# Shaping a minibinder against a starvation-inducible DNA-binding protein

The target is a starvation-inducible DNA-binding protein from Bacteroidota, or possibly one domain of it. The site is a mostly helical surface with adjoining loops, and the binder is an 84-residue miniprotein. Every structure and outcome here is computed; none comes from an experiment.

Target sequence: MKTNIGINEAGRKAVSDELAKLLADEFILYTKTRNAHWNIEGADFHTVHVFFESQYQQLEEVVDGVAERMRKIGHYAPATLTQFLQLTHLTEKLENGNNSQGYIKELLADHESIIMFLRGNITPFAEKYQDMGSSDYLTQLLETHEEMAWMLRAHLTK

Starting binder: SKREKTIEKIAELIEDIAEQIKKVKEAAKQLEEAEEELAEAGDDDDDEDDAEVQVRATKHYLQRLKQDLVQLIIELIQELRKLQ

The binder meets the target mainly through its second helix. This lies along the target helix carrying Lys105, Glu106, Met116 and Phe117, and reaches the target's His89 loop and its Glu18 and Lys21. Each step alters the parent sequence, meaning the best binder so far, and is compared with it.

## The Met116 and Phe117 patch and its flanks

The first step puts glutamate in place of the binder's Tyr61, and predicted binding is far weaker. The tyrosine rests against the target's Met116 and Phe117, whereas the variant cannot be placed on the target with any confidence. A carboxylate is probably a poor substitute for a ring on this nonpolar surface.

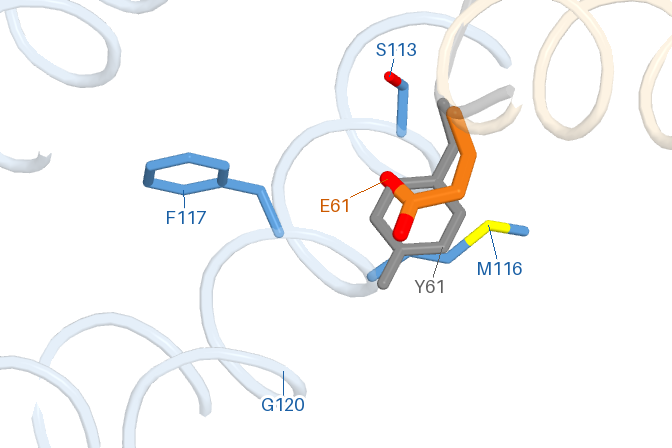
Glutamate in place of Tyr61 near Ser113, Met116 and Phe117, with the old side chain gray, the new one orange and target residues blue. In every panel, a dashed line is a polar contact in that particular model; the text goes by what most predictions agree on, which may be fewer bonds.

With arginine in place of Lys23 and serine in place of Glu52, predicted binding is essentially unchanged. Arg23 hydrogen-bonds to the backbone of the target's Gly120, which the lysine only grazes, while Ser52 gives up a salt bridge to the target's Lys105. These effects may cancel, or both may be small. The starting binder remains the parent.

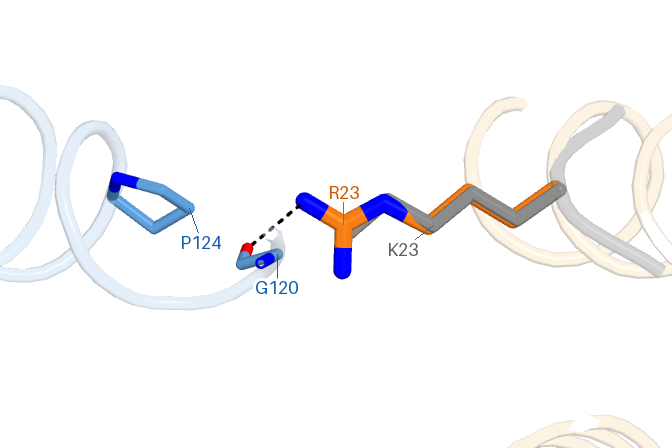
Arginine in place of Lys23, with the target's Gly120 and Pro124.

Next come glutamate in place of Asp49, aspartate in place of Glu52 and asparagine in place of Tyr61. The variant comes out far behind in the prediction. Both acids lose their salt bridges to the target's Lys105, and Asn61 reaches Met116 but not Phe117. The first step makes the missing ring a likely culprit, though the acids may share the blame.

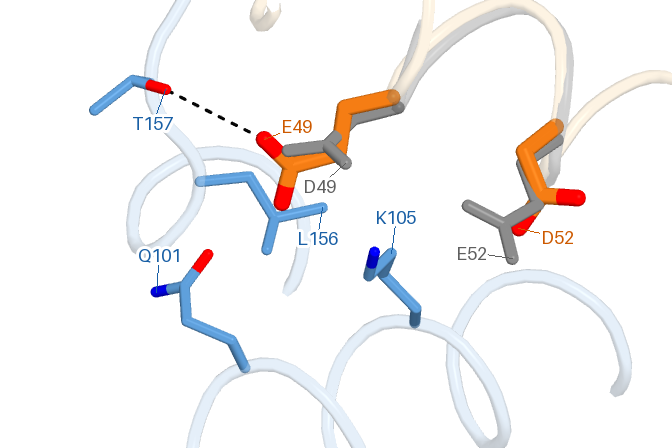
Glutamate in place of Asp49 and aspartate in place of Glu52, near the target's Lys105 and Leu156.

## The His89 loop and its surroundings

Histidine in place of Lys23, together with lysine in place of Arg64, is predicted to impair binding severely. His23 has no lasting contact with the target. Lys64 keeps the arginine's salt bridge to the target's Asp25 and its contacts with His89 and Phe117, but loses the hydrogen bond to the Leu87 backbone and the packing against Lys21. The binder's Asp45 also loses its bridge to the target's Lys158. A slimmer amine may fill this spot less well than a flat guanidinium, but neither substitution is tested alone.

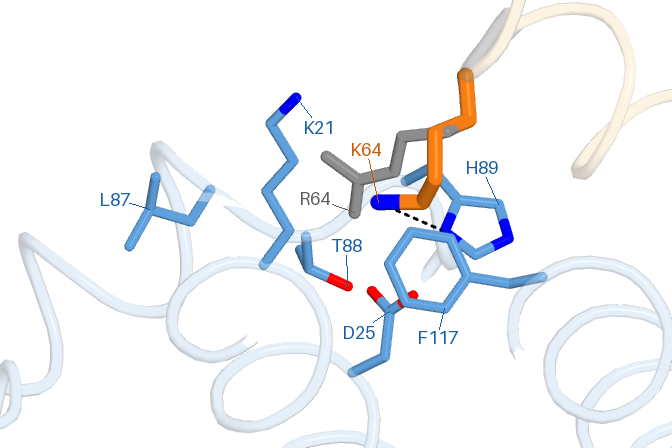
Lysine in place of Arg64, among the target's Lys21, Asp25, Leu87, His89 and Phe117.

Aspartate in place of Glu75 leaves predicted binding about where it was. Neither acid engages the target persistently, and the parent sequence stays.

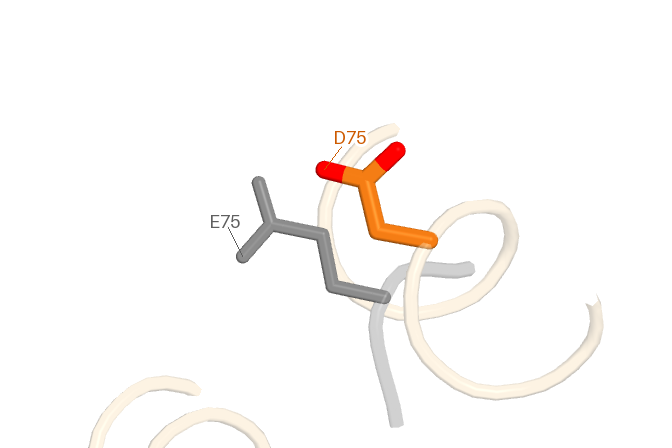
Aspartate in place of Glu75, with no target residue near enough to draw.

Arginine in place of His60 is predicted to improve binding. The histidine lies against the target's loop, touching Leu90 and Thr91 and hydrogen-bonding to the His89 backbone. The arginine instead forms salt bridges with the target's Glu106 and Asp110 and a hydrogen bond to the Glu106 backbone. The binder's Tyr61 also gains a backbone hydrogen bond with the target's Ser113. Pairing a long cation with these acids apparently outweighs the repulsion from the target's nearby Lys32. Arg60 joins the parent sequence.

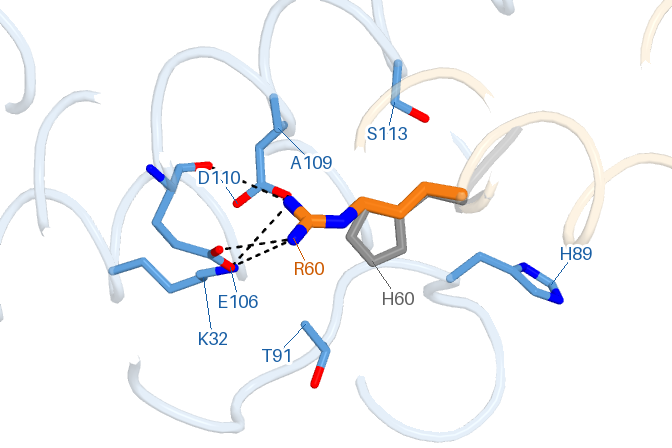
Arginine in place of His60, with the target's Lys32, His89, Thr91, Glu106 and Asp110.

## Around Glu18, Lys21 and His89

Tyrosine in place of Arg64 makes no clear difference to predicted binding. The ring preserves packing against the target's Lys21, His89 and Phe117, hydrogen-bonds to Glu18 and Asn121, and removes a positive charge from beside Lys21. In exchange, the salt bridge to Asp25 and the hydrogen bonds to Leu87 and His89 disappear. The trade looks even, and the parent keeps its arginine.

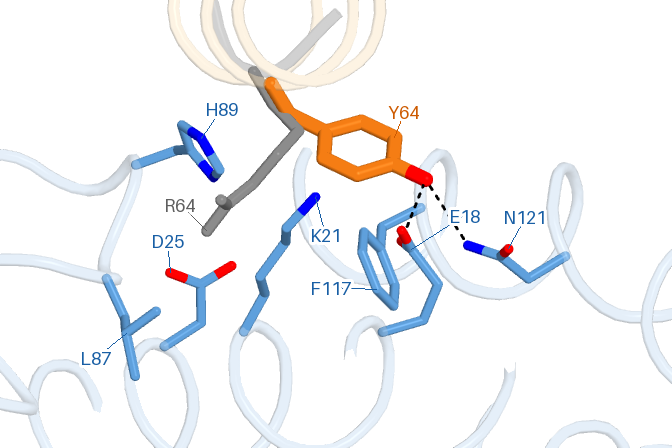
Tyrosine in place of Arg64, near the target's Glu18, Lys21, Asp25, His89, Phe117 and Asn121.

The following step combines tyrosine in place of Arg64 with lysine in place of Asp68, and it comes out ahead in the prediction. Asp68 bridges to the target's Lys21 but sits close to the similarly charged Glu18. Lys68 turns that repulsion into a salt bridge, and Tyr64 now leans on Glu18 too. Since the tyrosine alone is neutral, the charge reversal seems to supply the gain, at least alongside that ring. Both substitutions carry forward.

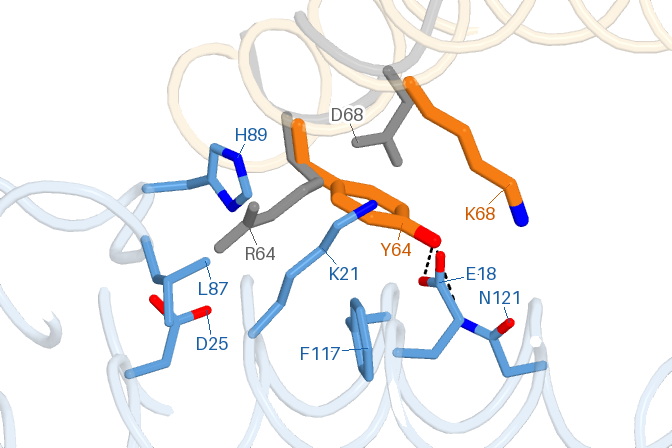
Tyrosine in place of Arg64 and lysine in place of Asp68, with the target's Glu18, Lys21, His89 and Phe117.

With lysine in place of Gln63, asparagine in place of Gln67 and glutamate in place of Gln71, predicted binding is stronger. Lys63 settles against the target's His89, which Gln63 only brushes, and Asn67 preserves the hydrogen bond to that histidine. Glu71 makes a salt bridge to the target's Lys21, where the glutamine has no stable partner. Some repulsion comes along, as Glu71 is near Glu18 and Lys68 is now near Lys21. The credit cannot be divided, and all three enter the parent sequence.

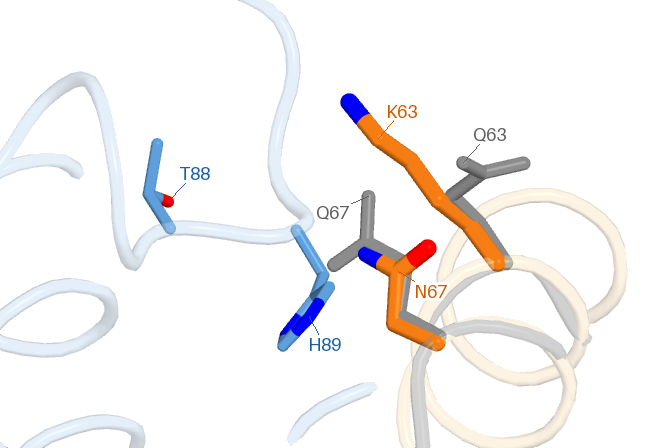
Lysine in place of Gln63 and asparagine in place of Gln67, beside the target's Thr88 and His89.

## The center of the site

Lysine in place of Arg60 comes out level in the prediction. In the current parent, the arginine also touches the target's Leu90 and hydrogen-bonds to Thr91. The lysine drops that hydrogen bond and adds packing on Ser113, but keeps both salt bridges to Glu106 and Asp110. This suggests that charge and reach matter more here than the particular headgroup. Arg60 stays.

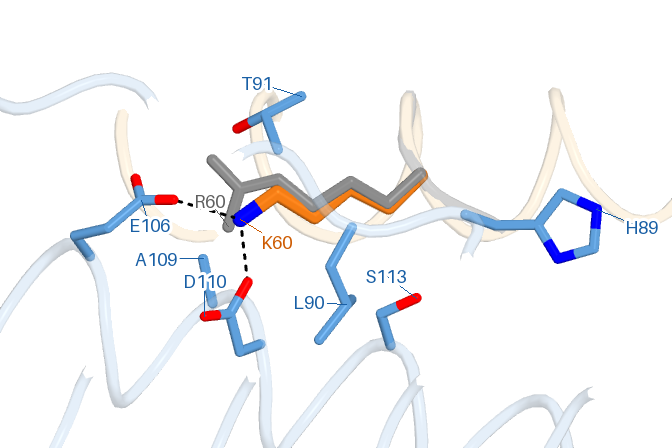
Lysine in place of Arg60, with the target's Leu90, Thr91, Glu106, Asp110 and Ser113.

Glutamate in place of Asn67 has little effect on predicted binding and is not kept. Like glutamine and asparagine, it hydrogen-bonds to the target's His89, so several polar groups seem able to serve.

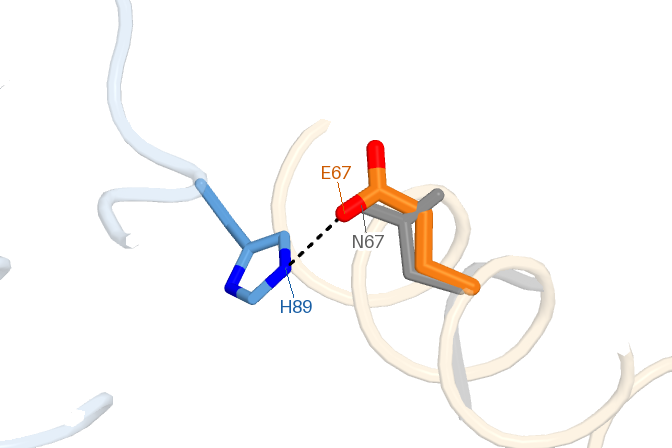
Glutamate in place of Asn67, next to the target's His89.

Arginine in place of Tyr61 is predicted to diminish binding. It still lies against the target's Met116, but the Phe117 contact and the backbone hydrogen bond with Ser113 go, as does the bond from the binder's Tyr64 to the target's Asn121. A long chain may cover part of the patch, yet it seems no match for an aromatic ring.

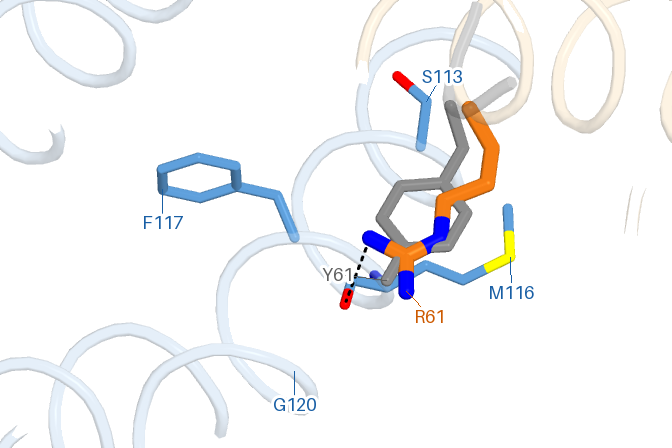
Arginine in place of Tyr61, near the target's Ser113, Met116 and Phe117.

## Along the second helix

Asparagine in place of Arg56, paired with arginine in place of Tyr64, comes out behind in the prediction. Asn56 loses the salt bridge to the target's Glu106 and scarcely reaches Ala109. Arg64 recovers the bridge to Asp25 but lacks the tyrosine's contacts with Glu18, Lys21 and Asn121. Arginine and tyrosine were about equal earlier, so the loss may lie at position 56, although the binder around position 64 has since changed.

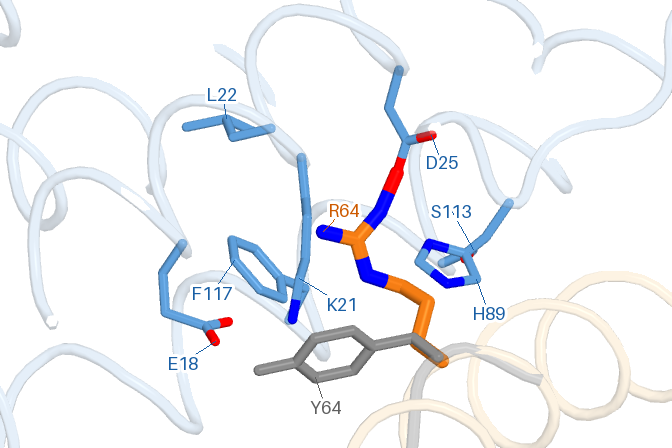
Arginine in place of Tyr64, among the target's Glu18, Lys21, Asp25, His89 and Phe117.

With threonine in place of Ala57, arginine in place of Tyr64 and serine in place of Asn67, predicted binding is much weaker. Ser67 keeps the hydrogen bond to the target's His89, and Arg64 again trades the tyrosine's polar partners for Asp25, this time with Ser113. Thr57 hydrogen-bonds to the target's Glu112 and touches Met116, but both it and the binder's Val53 lose contact with Ala109. A branched side chain may disturb the close fit of the helices, though these contacts do not settle why the drop is so large.

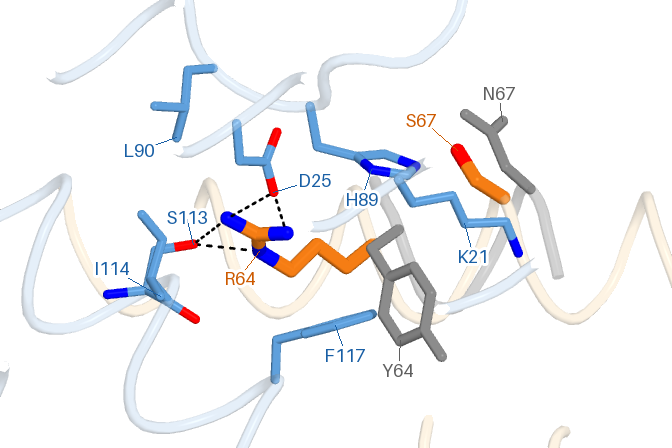
Arginine in place of Tyr64 and serine in place of Asn67, with the target's Asp25, His89, Ser113 and Phe117.

Isoleucine in place of Thr58 and tyrosine in place of Lys68 leave predicted binding much the same, and neither is adopted. Either residue at 58 only skims the target's Met116. Tyr68 lies against Glu18, giving up the salt bridge but also the repulsion from Lys21. The earlier gain at 68 may therefore owe as much to removing an acid as to adding a base.

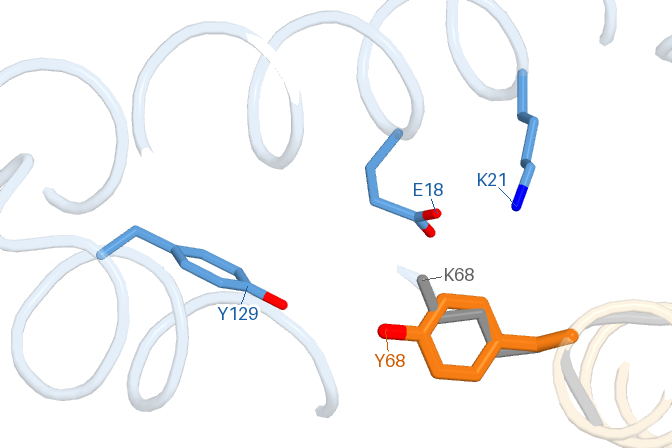
Tyrosine in place of Lys68, near the target's Glu18, Lys21 and Tyr129.

## The interface as a whole

The best design carries Arg60, Lys63, Tyr64, Asn67, Lys68 and Glu71. Its predicted binding is far stronger than that of the starting binder, and its interface is modelled with confidence.

Best binder: SKREKTIEKIAELIEDIAEQIKKVKEAAKQLEEAEEELAEAGDDDDDEDDAEVQVRATKRYLKYLKNKLVELIIELIQELRKLQ

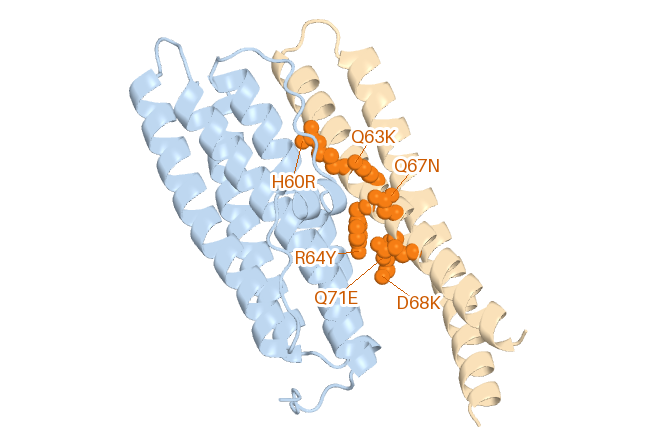
The whole final complex, with the target pale blue, the binder pale orange and the side chains that differ from the start as orange spheres.

The predictions favor an aromatic anchor flanked by matched charges. The binder's Tyr61 covers the target's Met116 and Phe117, and position 60 needs a long cation, arginine or lysine, for Glu106 and Asp110. At 64, tyrosine does well together with lysine or tyrosine at 68, facing the target's Glu18. Lys63 against His89 and Glu71 opposite Lys21 are favored as a group with Asn67, a position that tolerates other hydrogen-bonding residues.

On less direct evidence, the predictions favor keeping the binder's Arg56 for the target's Glu106, a small Ala57 against Ala109, and at least one salt bridge to Lys105. They argue most clearly against charged or small polar residues at 61, and more tentatively against lysine at 64 or an acid at 68 beside the tyrosine.